A binder for this site on an Rha family transcriptional regulator from Enterobacterales faces a mixed chemical problem. Helices and loops place arginines, exposed backbone groups and nonpolar side chains close together, so an antibody must accommodate charge, hydrogen bonding and shape on one surface. All structures and binding effects described here are computed predictions, not measurements.

Target sequence: MSIEILQRAIDALGSTKKFAEQLGISEQAVGRWKNKYKGIVPSGRVLHVAAISGISPHELRPDLYPNPTDGLPADQQNISTNI

Starting antibody Fv: VH: QVQLVQSGAEVKKPGSSVKVSCKASGGTFNNVIIGWVRQAPGQGLEWVGSVIPDFGLTNYARKFQGRVTITADKSSNIAYMELTSLRFEDTAVYYCARQGIGYDDYGSKFLVDAFGVWGQGTTVTVSS VL: QSALTQPPSASGSPGQSVTISCTGTYNVLDRYDPVSWYQQHAGKVPKLMIFEDDIRASGVPDRFSGSKSGNTASLTVSGLQAEDEADYYCSSFSASLKQEVFGGGTKLTVL

Numbering runs sequentially along each chain, and antibody residues are marked heavy or light. At the start, heavy CDR-H2 rests on target Leu47, His48, Ala51 and Ile52, while CDR-H3 meets target Gly24 to Ser26 and Arg45. The light chain reaches target Arg32, Tyr37, Ile40, Pro42 to Gly44, and Leu64.

The first candidate combines heavy L57N, heavy L111I and light S94N, and ranks far lower than the starting design, which remains the current lead. Heavy Leu57 lies against target Leu47, whereas asparagine only grazes target Ala51 and Pro73. Heavy Ile111 keeps the contact with target Gly24 and adds a backbone hydrogen bond to Ile25, while light Asn94 loses a faint contact with target Ser43. Lost nonpolar packing may outweigh the gains here and elsewhere, but no mutation is isolated.

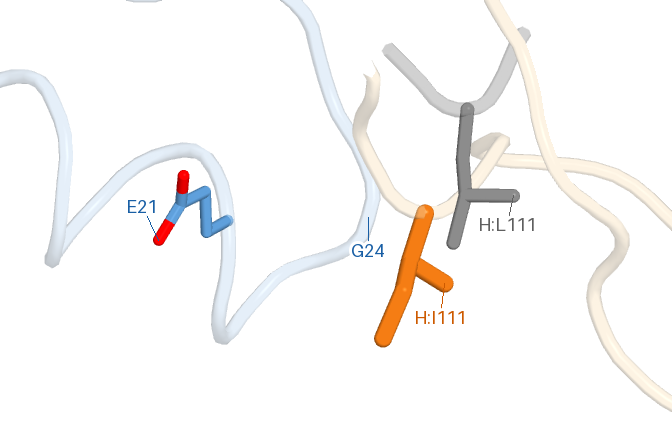
Heavy L111I near target Glu21 and Gly24, with the old side chain gray, the new one orange and target residues blue. Dashes in these pictures mark polar contacts in a single prediction; a bond that most other predictions lack is treated as absent in the text.

Heavy L111Y alone is predicted to bind more tightly and becomes the current lead. Where leucine meets only target Gly24, tyrosine also reaches Glu21 and Ile25. Glycine leaves the backbone around it accessible, and a broad aromatic ring plausibly covers such a surface better than a branched side chain.

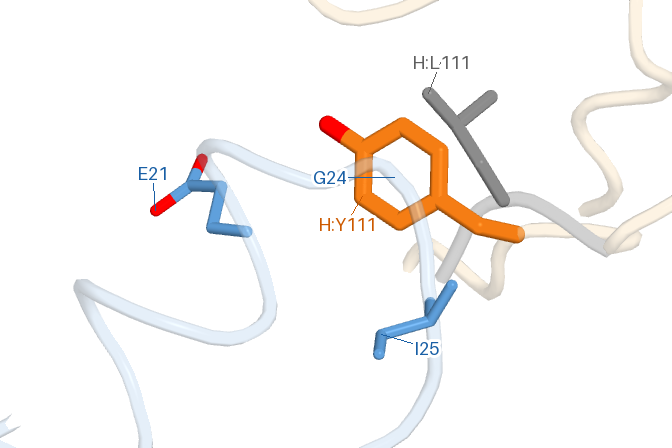
Heavy L111Y with target Glu21, Gly24 and Ile25.

With heavy D113Y, light D30S and light E52K, the next candidate ranks far lower. The original acids form salt bridges with target Arg45, Arg61 and Arg32, respectively. The mutant cannot be placed reliably on the target, so its contacts are unknown, but removing negative charge and adding a lysine opposite arginines probably spoils the electrostatic match.

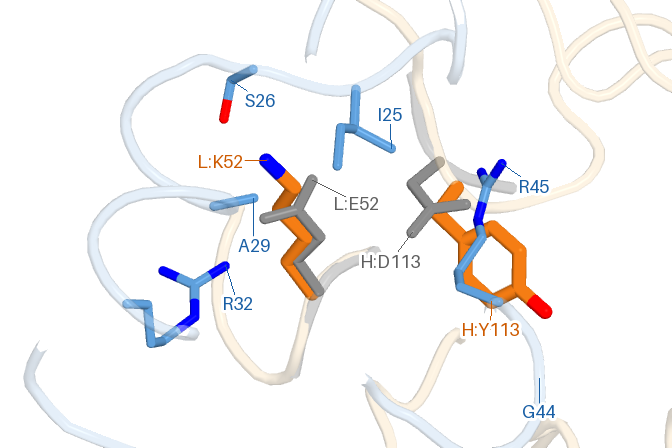
Heavy D113Y and light E52K, laid onto the earlier design's pose, near target Arg32 and Arg45.

Predicted binding is much weaker when heavy Y111N, light E52I and light K98Y are combined. Heavy Asn111 merely brushes the target loop that tyrosine covers. Light Ile52 trades the salt bridge to target Arg32 for packing and a backbone hydrogen bond, and light Tyr98 leaves the target Leu64 backbone to engage Leu47 and Tyr65. The antibody shifts, and light Asp33 loses its hydrogen bond to target Gly44. New contacts, including a bridge from light Asp54 to target Arg32, apparently do not compensate.

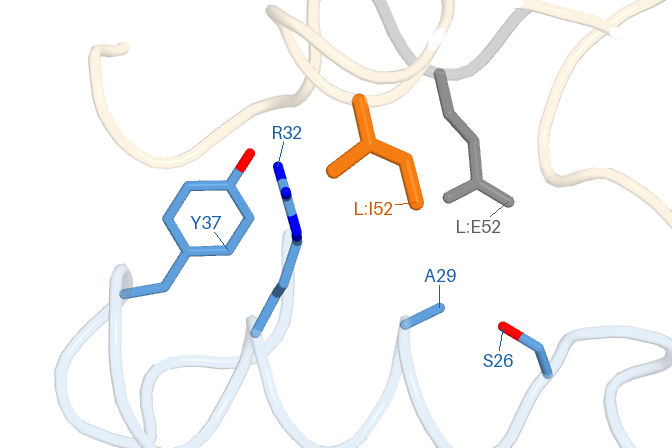
Light E52I with target Ser26, Ala29, Arg32 and Tyr37.

Light K98I leaves the ranking about the same and is not carried forward. Lysine hydrogen bonds to the target Leu64 backbone and rests against Tyr65, while isoleucine makes no lasting contact. These interactions seem to contribute little, perhaps because holding a flexible lysine in place costs about as much as it returns.

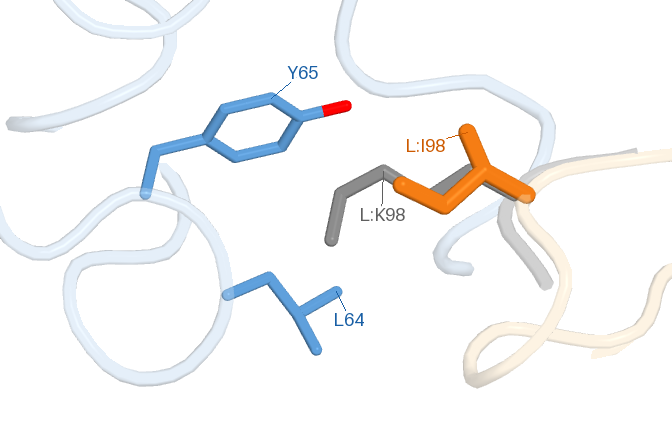
Light K98I with target Leu64 and Tyr65.

Heavy Q99N ranks level with the current lead, which stays in place. The shorter amide preserves the hydrogen bond to the target Gly24 backbone. Elsewhere, heavy Ile33 and Tyr111 gain contacts and light Lys98 loses its hydrogen bond, with no evident net effect.

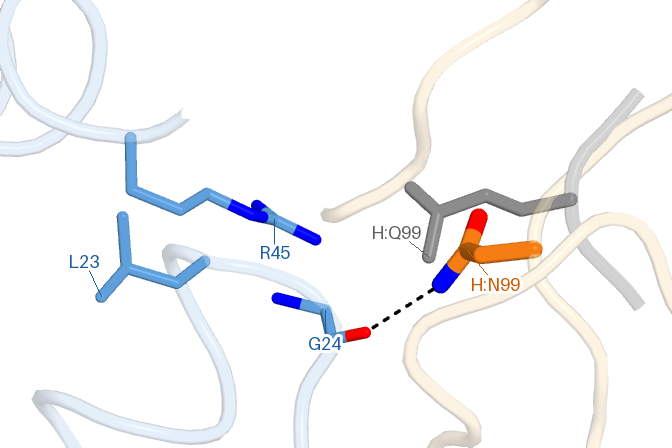
Heavy Q99N with target Leu23, Gly24 and Arg45.

A candidate carrying heavy I52P, heavy Y111F and light S94G ranks lower. Heavy Pro52 meets target Thr81 instead of His48, heavy Phe111 retains the tyrosine's packing, and light Gly94 has no steady partner. As the pose moves, heavy Phe55 and Leu57 lose target Ile52 and Leu47. Proline may distort CDR-H2 and draw it off this nonpolar patch, although the combination leaves the cause uncertain.

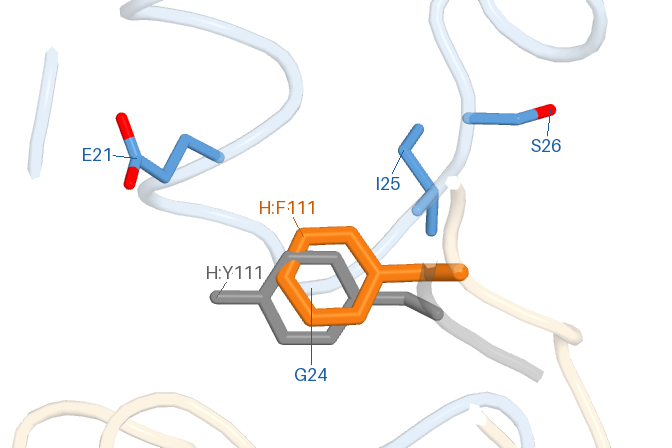
Heavy Y111F with target Glu21, Gly24, Ile25 and Ser26.

Heavy N31H, F55Y and Y111F together make little difference to predicted binding, and the set is not adopted. Heavy His31 turns glancing contacts into packing against target Glu21 and Gln22. Heavy Tyr55 adds a hydrogen bond to target Gln22, but heavy Phe111 now covers only target Gly24. Gains and losses may cancel, or each may be small.

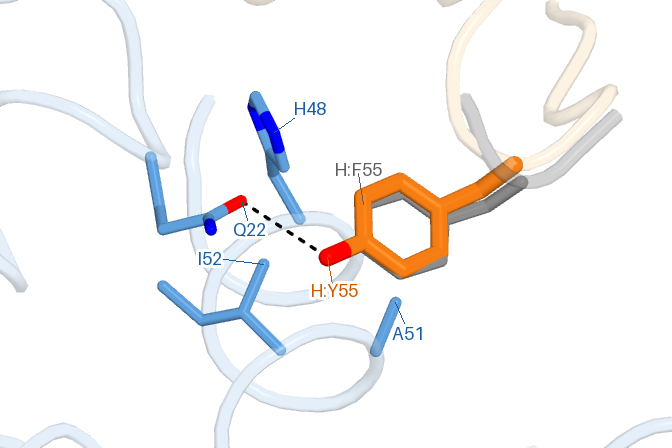
Heavy F55Y with target Gln22, His48, Ala51 and Ile52.

Heavy D113I is predicted to bind far more weakly. Isoleucine still lies against target Ile25 but cannot form the aspartate's salt bridge with Arg45, and heavy Gln99 loses its hydrogen bond to target Gly24. Added packing by heavy Asn31 and Ile33 does not rescue the candidate. The likely cost is an arginine left in the interface without its countercharge.

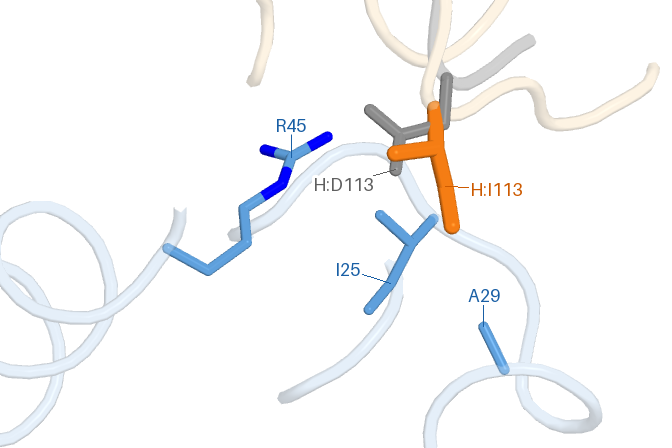
Heavy D113I with target Ile25, Ala29 and Arg45.

Heavy D113Q, at the same position, ranks far below the current lead. Glutamine touches target Ile25 and Arg45 without forming a salt bridge, and the neighboring contacts rearrange, with heavy Tyr111 losing target Glu21 and Ile25. Since both a polar and a nonpolar replacement fare poorly, the negative charge appears to be what matters.

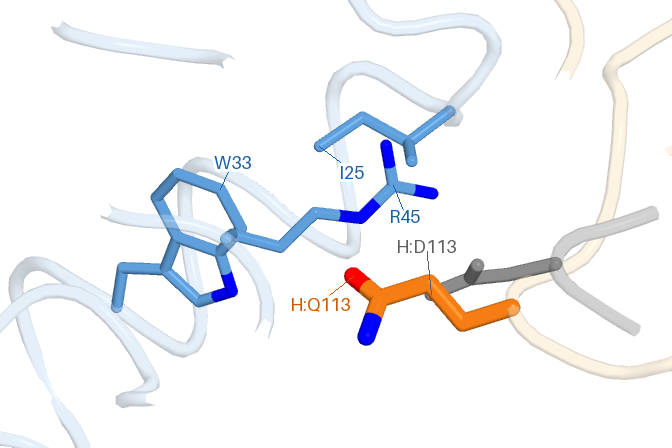
Heavy D113Q with target Ile25, Trp33 and Arg45.

The combination of heavy F55Y, light V28D and light I55K ranks higher, and all three join heavy L111Y in the current lead. Heavy Tyr55 keeps the ring against target Ala51 and Ile52 and adds a hydrogen bond to Gln22. Light position 28 has no steady contact before or after, while light Lys55 brings a positive charge near target Arg32, normally an unfavorable arrangement. The hydrogen bond is a plausible source of the gain, but it also appears in the earlier F55Y candidate that ranks level, so the credit cannot be assigned.

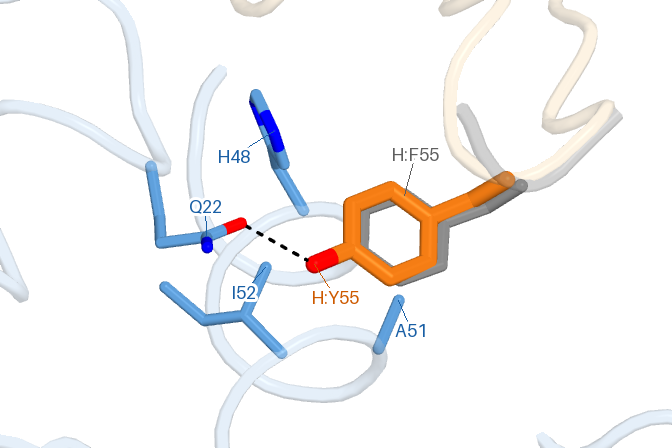
Heavy F55Y beside target Gln22, His48, Ala51 and Ile52.

Heavy N31S, heavy Q99W and light F93Q together weaken predicted binding sharply. Heavy Ser31 replaces packing against target Glu21 with a hydrogen bond to its backbone. Heavy Trp99 loses the bond to target Gly24 and only skims Arg45. Light Gln93 still covers target Ser43 and Gly44, but light Tyr32 loses target Pro42. The bulk of tryptophan or the loss of the light Phe93 ring could be responsible.

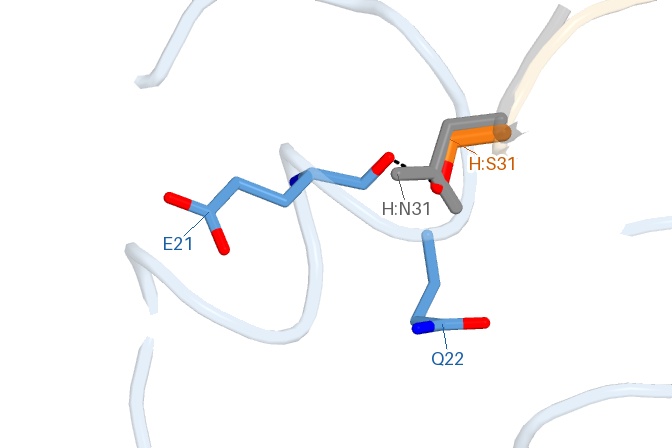
Heavy N31S with target Glu21 and Gln22.

Heavy Q99M ranks about the same as the current lead and is not kept. Methionine gives up the hydrogen bond to target Gly24 and makes only marginal contact with Arg45. That bond therefore seems dispensable, and its loss alone is unlikely to explain the drops seen in the candidates carrying heavy Q99W or D113I.

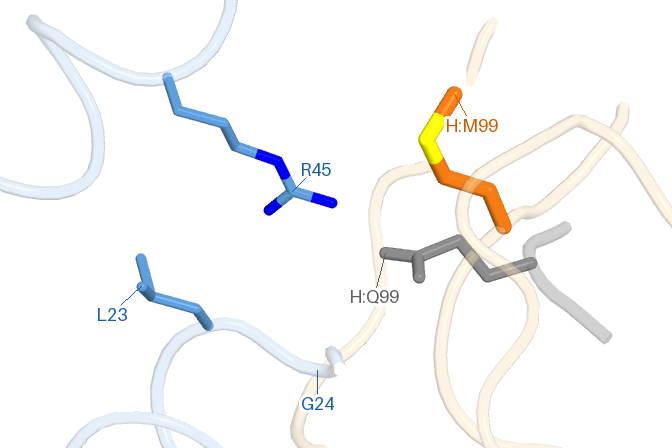
Heavy Q99M with target Leu23, Gly24 and Arg45.

With heavy S108R, predicted binding is essentially unchanged, and the current lead stands. Neither serine nor arginine holds a contact with the target, which probably explains why a large change in size and charge is tolerated even within CDR-H3.

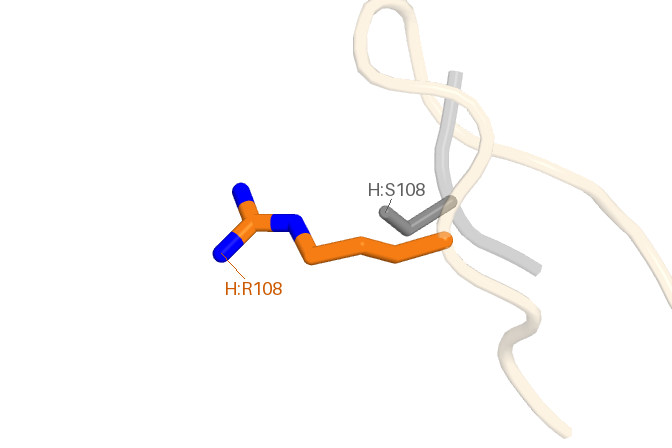
Heavy S108R, with no target residue close enough to be drawn.

Light A57P ranks on a par with the current lead and is left out. This CDR-L2 position does not engage the target with either residue, and the backbone restriction imposed by proline appears harmless here.

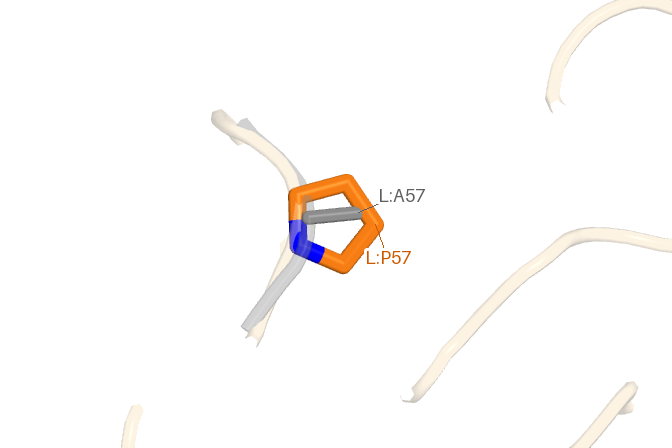
Light A57P, with no target residue near enough to show.

Light Y32M is predicted to bind more weakly. Methionine meets the same target residues as tyrosine, namely Tyr37, Ile40 and Pro42, so the contact partners do not explain the drop. A rigid aromatic ring may fit against the target's tyrosine and proline rings better than a flexible chain does.

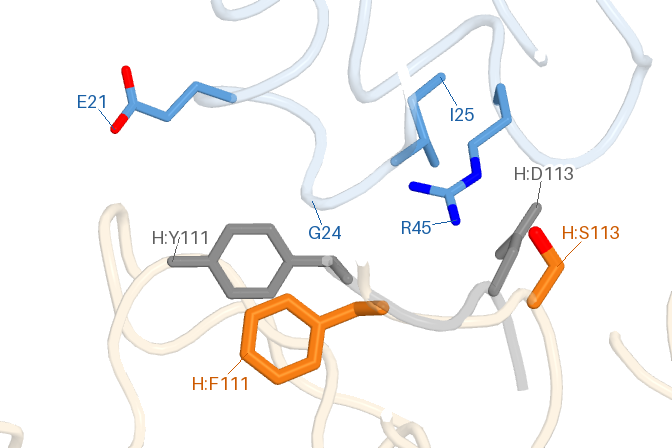
Heavy Y111F and D113S with target Glu21, Gly24, Ile25 and Arg45.



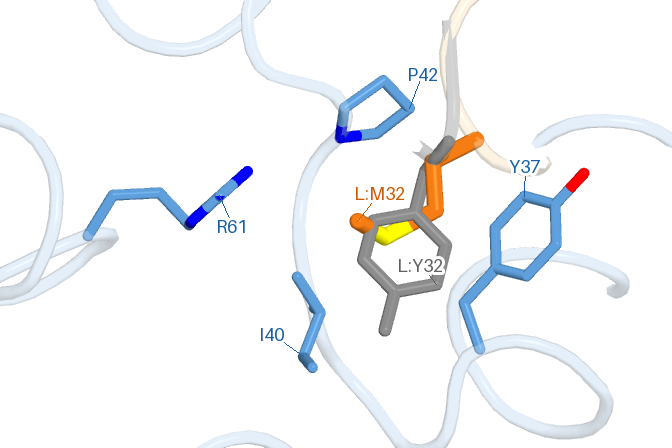
Light Y32M with target Tyr37, Ile40, Pro42 and Arg61.

The candidate tested immediately before light Y32M, on the same current lead, combines heavy Y55N, Y111F and D113S and ranks far lower. Heavy Asn55 loses target Gln22 and Ile52 and scarcely reaches Ala51, while heavy Phe111 stays on target Gly24. Heavy Ser113 only brushes target Arg45, and the pose shifts. The missing salt bridge fits the other results at this position, and lost aromatic packing may add to the cost.

Heavy V112S ranks lower than the current lead. Valine has no steady target contact and serine only grazes target Gly24 and Arg45, so direct contacts offer little explanation. Valine may help shape the loop that presents heavy Tyr111 and Asp113.

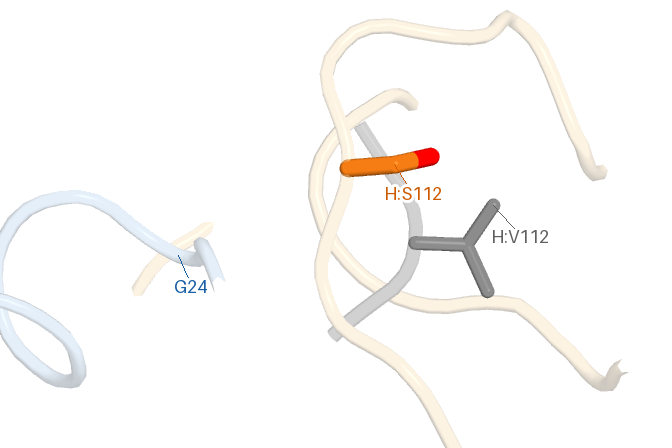
Heavy V112S with target Gly24.

The best design overall carries heavy F55Y, heavy L111Y, light V28D and light I55K. It ranks far higher than the start, and its interface is predicted with confidence.

Final design: VH: QVQLVQSGAEVKKPGSSVKVSCKASGGTFNNVIIGWVRQAPGQGLEWVGSVIPDYGLTNYARKFQGRVTITADKSSNIAYMELTSLRFEDTAVYYCARQGIGYDDYGSKFYVDAFGVWGQGTTVTVSS VL: QSALTQPPSASGSPGQSVTISCTGTYNDLDRYDPVSWYQQHAGKVPKLMIFEDDKRASGVPDRFSGSKSGNTASLTVSGLQAEDEADYYCSSFSASLKQEVFGGGTKLTVL

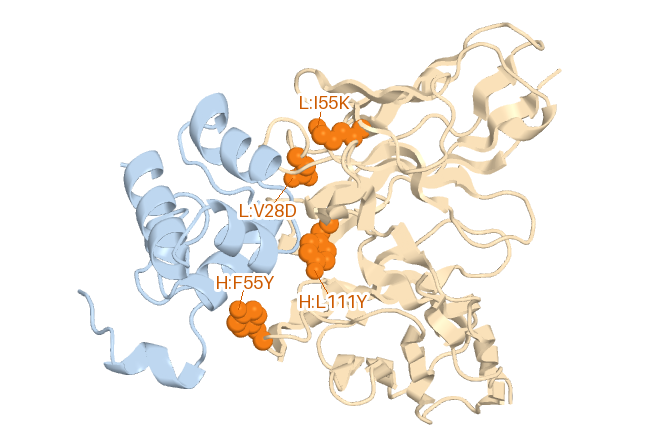
The whole final complex, with the target pale blue, the binder pale orange and side chains that differ from the start as orange spheres.

The predictions most clearly favor an aspartate at heavy 113, paired with target Arg45. They also favor tyrosine at heavy 111 over target Gly24, valine at heavy 112, and tyrosine at light 32 against target Tyr37, Ile40 and Pro42. Combined mutations give less certain support to tyrosine at heavy 55 beside target Gln22, Ala51 and Ile52, to aliphatic side chains at heavy 52 and 57 against target His48 and Leu47, to phenylalanine at light 93, and to an acid at light 52 facing target Arg32. Light Asp33 hydrogen bonds to target Ser43 and Gly44 but is never varied.

Heavy 108, light 57 and light 98 tolerate the single mutations tried, and heavy 99 accepts asparagine or methionine. The predictions argue against neutralizing the partner of target Arg45, replacing interface rings with small or flexible side chains, and assuming that a loop residue without target contacts is free to change.